# Side-chain swaps in a minibinder against the KH-like domain of Der

The target was the KH-like domain of the GTPase Der from Lachnoclostridium phytofermentans: LRISTGVLNEIMMEATALQQPPSDKGKRLRLYYITQVAVKPPTFVIFVNDKELMHYSYTRYIENKIREAFGFSGTSLKFFIRERK

The starting design was a 91-residue minibinder: QSPEELAASITPRQFRRFFRRSLRLLAEPPSPAFQRYFISVSAHMEREAEQNGEDFAALFAEGGGGSVEAFLAFADSDDEDEDEDDDFFLQ

Backbone model:
Amino acid sequence: LRISTGVLNEIMMEATALQQPPSDKGKRLRLYYITQVAVKPPTFVIFVNDKELMHYSYTRYIENKIREAFGFSGTSLKFFIRERK
Amino acid sequence: QSPEELAASITPRQFRRFFRRSLRLLAEPPSPAFQRYFISVSAHMEREAEQNGEDFAALFAEGGGGSVEAFLAFADSDDEDEDEDDDFFLQ
């Protein structure tokens, strides 16, 4: 299953509005963009302002939002987090 | 210029440069409007590639072959054309 880039980003933006990304030392995590780069297994890349702020629990939160919309039951999802300052 | 018009007018090389510049601009406190514009241009490029039977990831590989490794290498690199903007004015 491949999810279009537009839909993925809508899910991400809605998810960040429902549960604000974490902050540390006066800096708040911002998620800029998500895209799917593979289907076997489904693999996603998320671009953020600071990957050290992208805690595992928040990555899992985004994963759960994608699963709520598309299922992927029984399938591992793989995420890569990439930083652009 | 609309996201659809821009996507229709640029080459994969120009899109890769646009992509990197957009990510750098988003690192500053950017407007949500620019983020939506960037996403929309990317979505139009994706649709065009799929209509041609190509994978979106192929847009990020030099030479046209796409893979997860090629996309990650692209994502990890800085824009090497940053100082060569004049090349695009010759077109």
């Amino acid at each position: 299953l491949r999810i279009s880039t537009g839909v993925l980003n809508e899910i991400m933006m809605e998810a960040t509005a429902l549960q604000q990304p974490p902050s540390d030392k006066g800096k708040r995590l911002r998620l800029y963009y998500i895209t799917q780069v593979a289907v076997k297994p489904p693999t996603f890349v998320i671009f953020v302002n600071d990957k050290e702020l992208m805690h595992y629990s928040y990555t899992r939160y985004i994963e759960n939002k994608i699963r709520e919309a598309f299922g992927f039951s029984g399938t591992s999802l793989k995420f890569f987090i990439r930083e652009r300052k | 210029q609309s996201p659809e018009e821009l996507a229709a007018s640029i080459t994969p090389r120009q899109f890769r440069r646009f992509f990197r510049r957009s990510l750098r601009l988003l690192a500053e406190p950017p407007s949500p409007a620019f983020q939506r514009y960037f996403i929309s241009v990317s979505a139009h490029m994706e649709r065009e590639a799929e209509q041609n039977g190509e994978d979106f990831a192929a847009l990020f590989a030099e030479g046209g072959g796409g893979s997860v490794e090629a996309f990650l290498a692209f994502a990890d690199s800085d824009d090497e054309d940053e100082d060569e903007d004049d090349d695009f004015f010759l077109q």

The target site had a strand surface carrying Tyr32, Tyr33, Val37, Val45, Phe47 and Phe80, with Thr5, Asn9 and Met13 in a neighboring helical region. Target Arg2, Arg30, Arg82, Arg84 and Lys85 added positive charge. The binder met this surface mainly through helices 2, 3 and 5.

All structures and binding outcomes here came from computed models of the complex, not from measurements. Each candidate was built on the best design so far, the incumbent, and compared with it.

## 1. F38Y

F38Y was predicted to weaken binding, and the starting design remained the incumbent. Binder Phe38, in helix 3, rested against target Tyr33, and tyrosine did the same. The added hydroxyl found no hydrogen-bond partner on the target, so it may have paid a desolvation cost for no return.

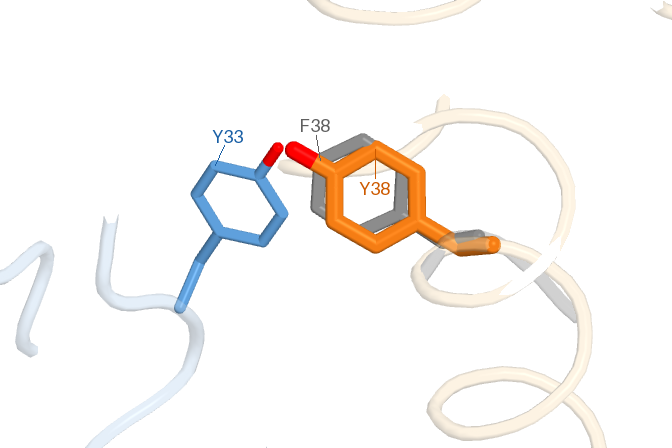
F38Y beside target Tyr33, with the old side chain in gray, the new one in orange and the target residue in blue. In every panel, a dashed line is a polar contact in that particular model; some don't hold up in repeat predictions, and the text doesn't count them.

## 2. R20M/A27G/L72V

Predicted affinity decreased sharply with R20M/A27G/L72V, and the swaps were dropped. In binder helix 2, Arg20 had sat near the like-charged target Arg84, and Ala27 had touched target Lys85. Leu72, in helix 5, had lain against target Phe80.

The candidate could not be placed reliably on the target, so its contacts were unknown. Glycine can destabilize a helix and valine has less reach than leucine, but no single swap could be blamed.

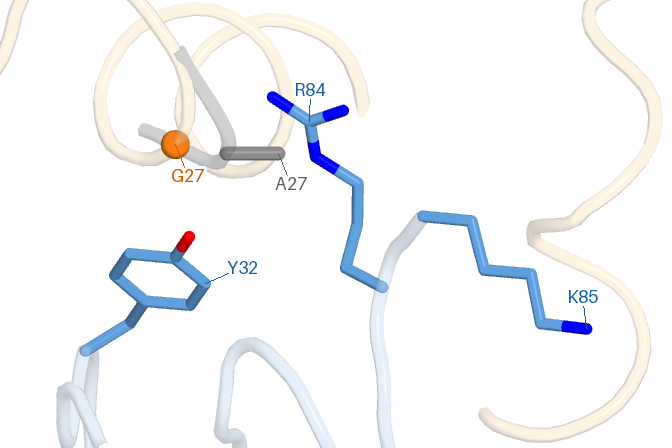
The A27G swap with target Tyr32, Arg84 and Lys85.

## 3. S22A/F34L/H44N

S22A/F34L/H44N left predicted affinity about the same and was not kept. Binder position 22 in helix 2 and positions 34 and 44 in helix 3 had no consistent contact with the target before or after. Binder Ile39 lost its contact with target Tyr33, at no evident net cost.

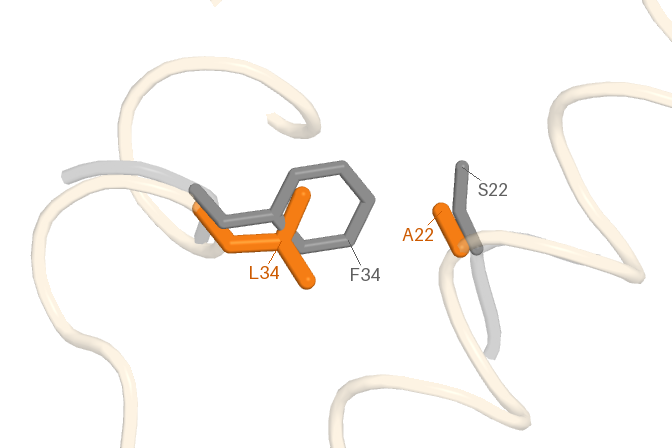
S22A and F34L, with no target residue near enough to draw.

## 4. F19W

With F19W, predicted affinity decreased, so phenylalanine stayed. Binder Phe19, in helix 2, lay against target Tyr33 and Phe47. Tryptophan kept both contacts and added a hydrogen bond to Tyr33.

Farther along the helix, however, binder Ala27 left target Lys85, Glu28 lost its backbone hydrogen bond to target Arg30, and Arg24 came near the positive target Arg84. Helix 5 contacts also shifted. The larger ring probably nudged the binder enough to outweigh the new bond.

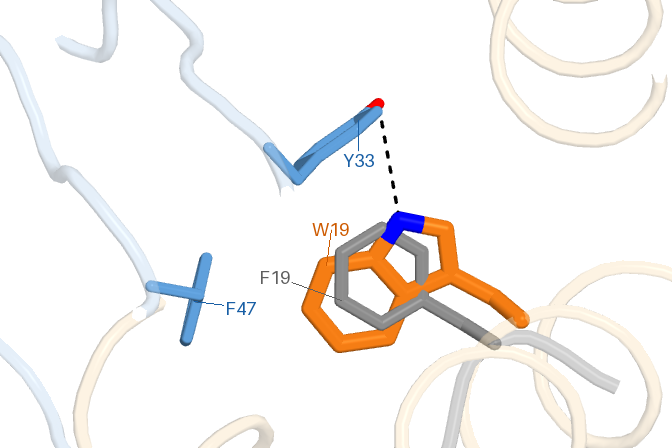
F19W with target Tyr33 and Phe47.

## 5. L26R

L26R was predicted to weaken binding and was discarded. Binder Leu26, in helix 2, had leaned on target Tyr32 while its backbone hydrogen-bonded to target Arg30. Arginine did neither and only grazed target Lys85. Binder Ala27, Glu28 and Pro30 lost contacts too, although Pro29 picked one up with target Arg30. A long cation seemed a poor substitute for leucine on this positively charged edge.

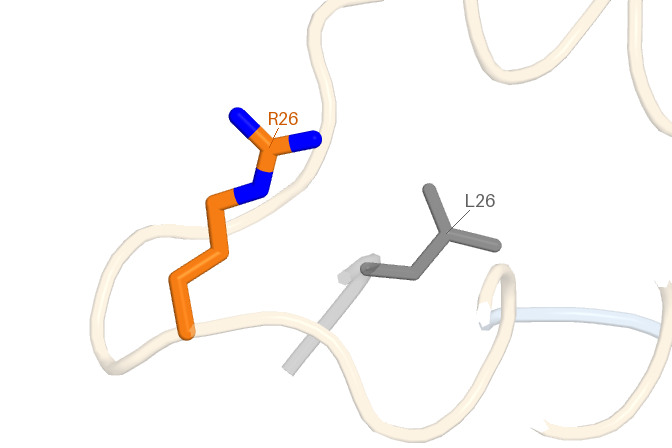
L26R, with the old binder laid onto the new pose and no target residue close enough to draw.

## 6. E48R/N52R

E48R/N52R was predicted to strengthen binding and became the incumbent. Neither helix 3 position held a steady contact with the target before or after. Binder Ile39 lost contact with target Tyr33, and binder Asp55 lost its salt bridge to target Arg2.

The contacts did not explain the gain. An effect on the binder's own helix was possible, but the two swaps were never separated.

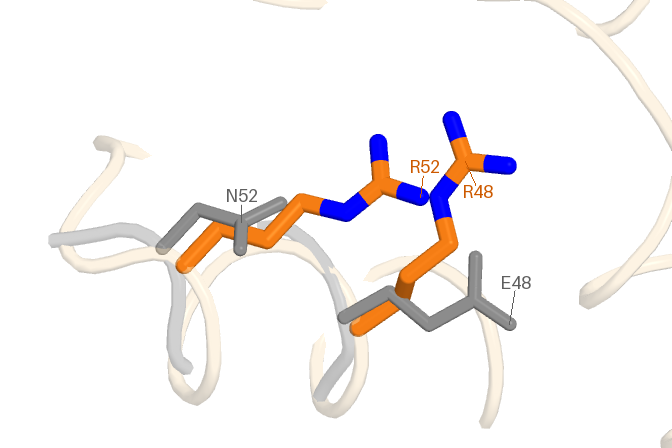
E48R and N52R, with no target residue within drawing range.

## 7. E54I

Predicted affinity was essentially unchanged by E54I, which was not carried forward. Neither glutamate nor isoleucine engaged the target steadily from this binder loop position, so the new hydrophobic group apparently had no target surface to cover.

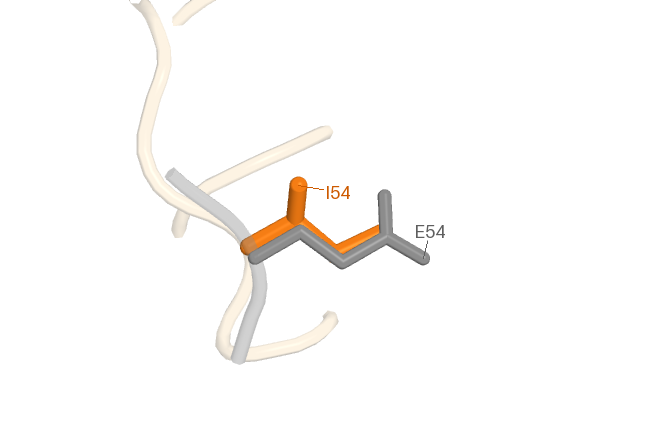
E54I, with no target residue close enough to show.

## 8. I39V/F71Q

I39V/F71Q decreased predicted affinity, and the incumbent stood. Binder Phe71, in helix 5, had covered target Thr35, Val37, Val45 and Phe47, whereas glutamine made no lasting contact. In helix 3, Ile39 had reached target Asn9 and Met13, but the shorter valine reached only Asn9. The hydrogen bond from binder Ser42 to target Tyr33 also disappeared.

Removing an aromatic ring from a largely nonpolar patch looked like the greater cost, though neither swap was tested alone.

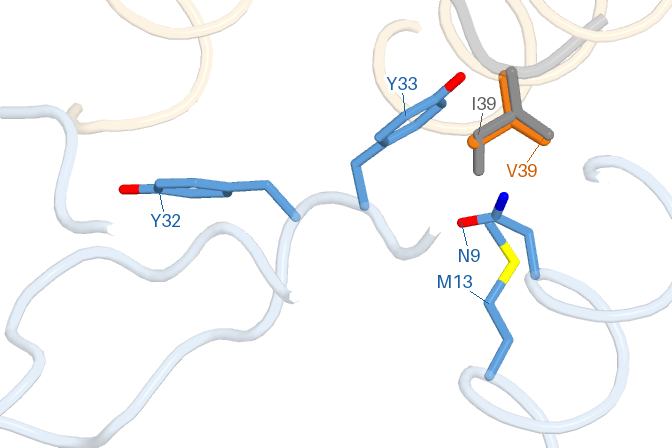
I39V among target Asn9, Met13, Tyr32 and Tyr33.

## 9. A57I

Predicted affinity increased with A57I, and the swap joined E48R/N52R in the incumbent. Binder Ala57, in helix 4, had made no stable contact with the target. Isoleucine reached target Val37, which binder Val68 and Phe71 already touched. The larger aliphatic side chain probably extended that hydrophobic cluster, and it displaced no other contact.

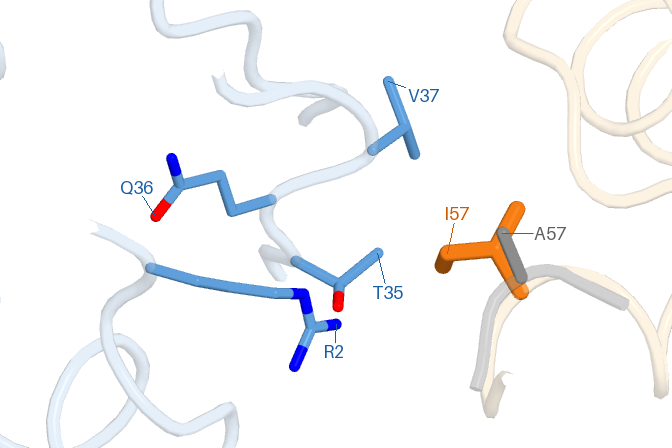
A57I with target Arg2, Thr35, Gln36 and Val37.

## 10. L23Q/S77D

The candidate carrying L23Q/S77D was predicted to bind more weakly and was set aside. Binder Leu23, in helix 2, nestled against target Tyr32, Phe47 and Arg84. Glutamine kept these neighbors and added a hydrogen bond to Tyr32. In the loop after helix 5, Asp77 retained serine's backbone hydrogen bond to target Arg84. Elsewhere, binder Arg36 lost contact with target Met13.

Burying a polar amide between aromatic rings may have cost more than the new bond returned, but a contribution from S77D could not be excluded.

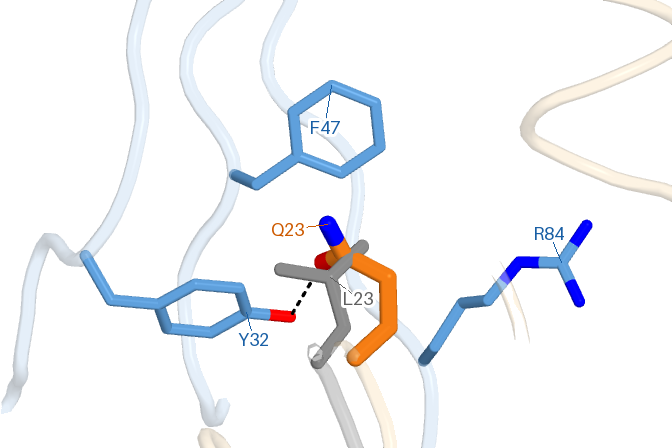
L23Q with target Tyr32, Phe47 and Arg84.

## 11. F38L/E46R/I57L

F38L/E46R/I57L was predicted to weaken binding greatly and was rejected. Binder Glu46, in helix 3, had formed a salt bridge with target Arg2, touched target Ser4 and Thr5, and hydrogen-bonded to both the backbone and side chain of Thr5. Binder Phe38 and Ile57 had met target Tyr33 and Val37, respectively.

No dependable bound arrangement emerged for this candidate. Charge reversal at position 46 was a plausible cause, since arginine cannot accept hydrogen bonds as a carboxylate does and would repel target Arg2. The two leucine swaps may also have mattered.

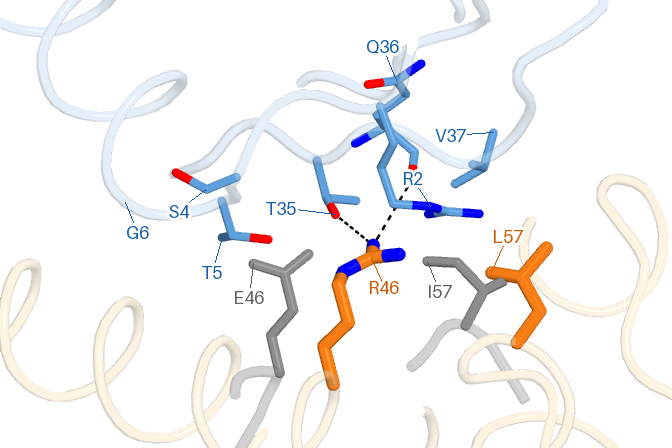
E46R and I57L with target residues including Arg2, Ser4, Thr5 and Val37.

## 12. A27L/Q35L

A27L/Q35L made little difference to predicted affinity and was not adopted. In binder helix 3, Gln35 had hydrogen-bonded to the backbone of target Leu31 and Tyr32, and leucine replaced those bonds with nonpolar contact to Tyr32. In helix 2, Ala27 had contacted target Arg30 and Lys85, while Leu27 only brushed target Arg84.

The backbone hydrogen bond of binder Leu26 moved from target Arg30 to Arg84, and binder Leu23 also gained one to Arg84. These new interactions may have offset the losses.

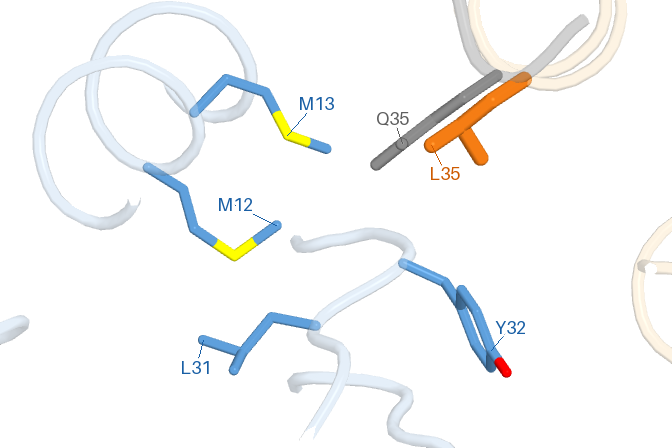
Q35L with target Met12, Met13, Leu31 and Tyr32.

## 13. Q35R/V68F

A large decrease in predicted affinity followed Q35R/V68F, and neither swap was kept. Binder Arg35 preserved the hydrogen bonds to the backbone of target Leu31 and Tyr32 and lay against target Met13 and Tyr32, but it brought positive charge close to target Arg30. In helix 5, Phe68 kept valine's contacts with target Val37 and Phe80 and added Thr43.

Meanwhile, binder Leu72 lost target Phe80 and binder Arg36 lost target Met13. Charge repulsion, crowding of neighbors or both could have accounted for the result.

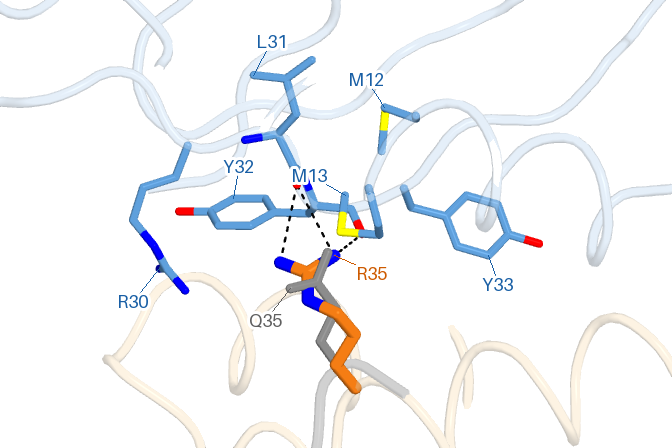
Q35R with target residues including Met13, Arg30, Leu31 and Tyr32.

## 14. S22A/L25R/P29R

S22A/L25R/P29R increased predicted affinity, and all three swaps entered the incumbent. Binder positions 22 and 25, in helix 2, still made no regular contact with the target, and Arg29, in the following loop, only skimmed target Arg30.

The contacts offered little explanation. Alanine favors helices and replacing proline frees the backbone, so the gain might have come from the binder's own conformation. S22A had also appeared in the neutral third candidate, but none of these swaps was isolated.

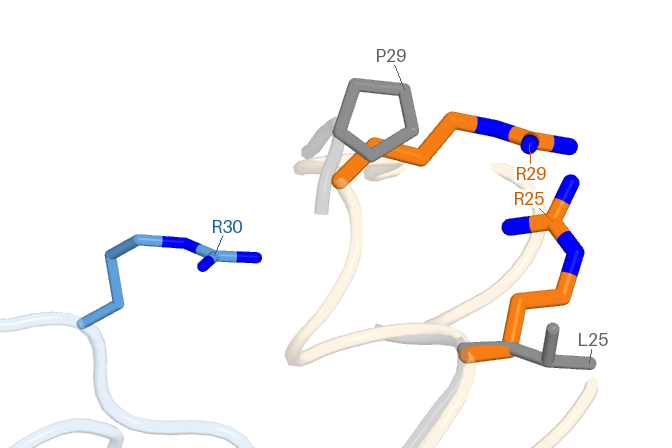
P29R and L25R with target Arg30.

## 15. L26D

L26D was predicted to weaken binding severely, so leucine was retained. Binder Asp26 still touched target Tyr32 and formed a salt bridge with target Arg30. However, the backbone hydrogen bond to Arg30 was gone, and binder Ala27 lost target Lys85. Charge pairing apparently could not make up for leucine's nonpolar bulk and the backbone placement that went with it.

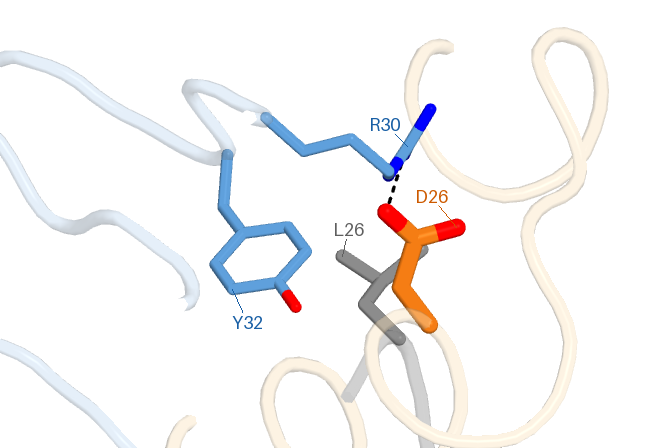
L26D with target Arg30 and Tyr32.

## 16. L26F

Predicted affinity decreased with L26F, leaving the incumbent in place. Binder Phe26 stayed against target Tyr32, but the backbone hydrogen bond to target Arg30 was again lost. Hydrophobicity alone seemed insufficient, perhaps because the rigid ring could not occupy leucine's space without moving the backbone.

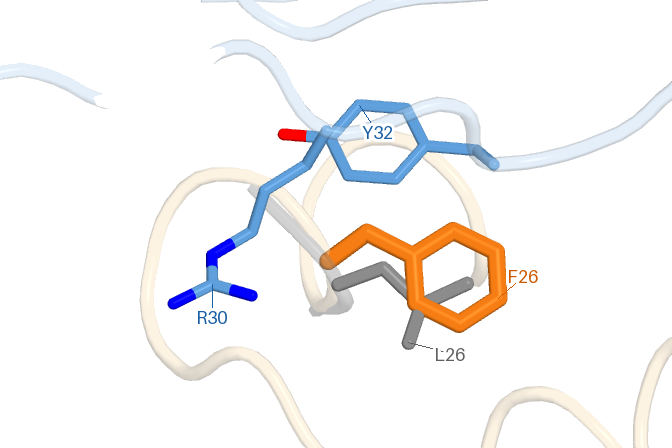
L26F beside target Arg30 and Tyr32.

## 17. L26Y/V68T

L26Y/V68T was predicted to weaken binding and was dropped. Like phenylalanine, binder Tyr26 touched target Tyr32 without the backbone hydrogen bond to target Arg30. In helix 5, Thr68 kept the contact with target Val37 and also reached Phe80. Binder Ala27 lost target Lys85, and binder Gln35 no longer packed against target Tyr32.

The result matched the other swaps at position 26, although a hydroxyl in the nonpolar patch at position 68 could have contributed.

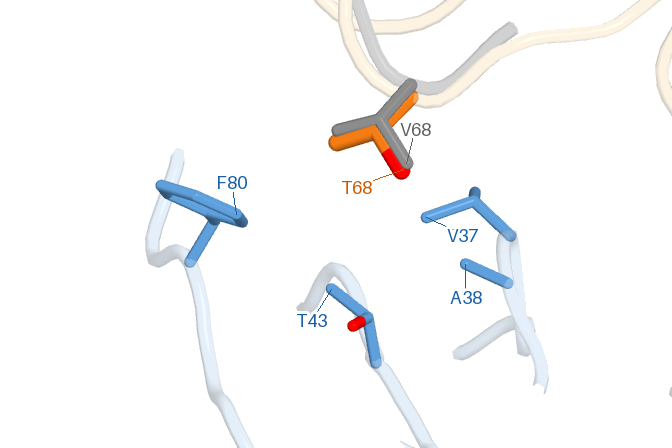
V68T with target Val37, Ala38, Thr43 and Phe80.

## 18. H44N/G66A

With H44N/G66A, predicted affinity held about level, and the incumbent was unchanged. Neither binder position 44 in helix 3 nor loop position 66 had a persistent target contact with either residue. H44N had now appeared in two neutral candidates, suggesting a tolerant position.

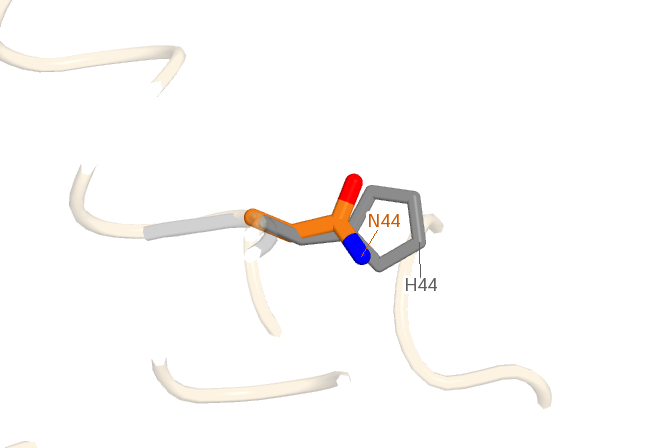
H44N, with no target residue near enough to appear.

## 19. R29Y

R29Y had no appreciable effect on predicted affinity, so arginine stayed. Binder Arg29 had made only glancing contact with target Arg30, and tyrosine made no steady contact. This suggested that the gain in candidate 14 did not depend specifically on arginine in this loop.

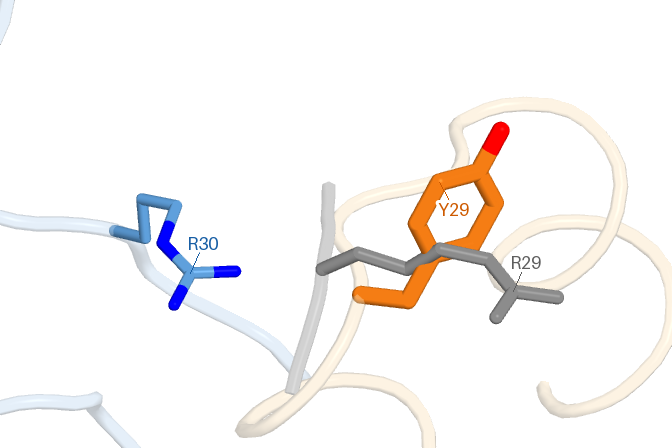
R29Y with target Arg30.

## The final design and what the target favored

The best design carried S22A/L25R/P29R/E48R/N52R/A57I, from candidates 6, 9 and 14. It was predicted to bind far better than the start, and its interface was modelled with confidence.

Final sequence: QSPEELAASITPRQFRRFFRRALRRLAERPSPAFQRYFISVSAHMERRAEQRGEDFIALFAEGGGGSVEAFLAFADSDDEDEDEDDDFFLQ

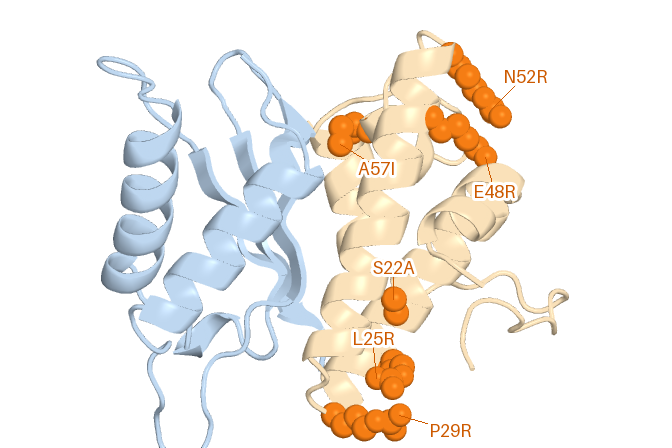
The final complex, with the target in pale blue, the binder in pale orange and side chains that differ from the start as orange spheres.

The predictions favored closely fitted nonpolar side chains over the target's strands. Binder Phe19, Leu23 and Phe38 covered target Tyr32, Tyr33 and Phe47, while binder Ile57, Val68, Phe71 and Leu72 covered the region around target Val37, Val45 and Phe80. Ile57 was the only swap to improve predicted affinity when tried alone. At binder position 26, the models preferred leucine to every charged or aromatic replacement tried.

Polar contacts surrounded this core: binder Glu46 with target Arg2 and Thr5, Ser42 with target Tyr33, Asp76 with target Arg82, and binder backbone groups with target Arg30 and Arg84. These supported keeping acids at positions 46 and 76 and a small hydroxyl at 42, though none was tested alone. Binder Gln35 bonded to the target backbone, but leucine was tolerated there alongside A27L.

The predictions argued against enlarging the rings at binder positions 19 and 38. Less directly, through combined swaps, they disfavored polar residues at 23 and 71, extra bulk at 68, and positive charge at 35 and 46. A new hydrogen bond or salt bridge did not by itself raise predicted affinity. The favored route was to preserve the existing fit, extend hydrophobic contact at target Val37, and explore positions outside the interface, where some swaps helped for reasons the contacts did not reveal.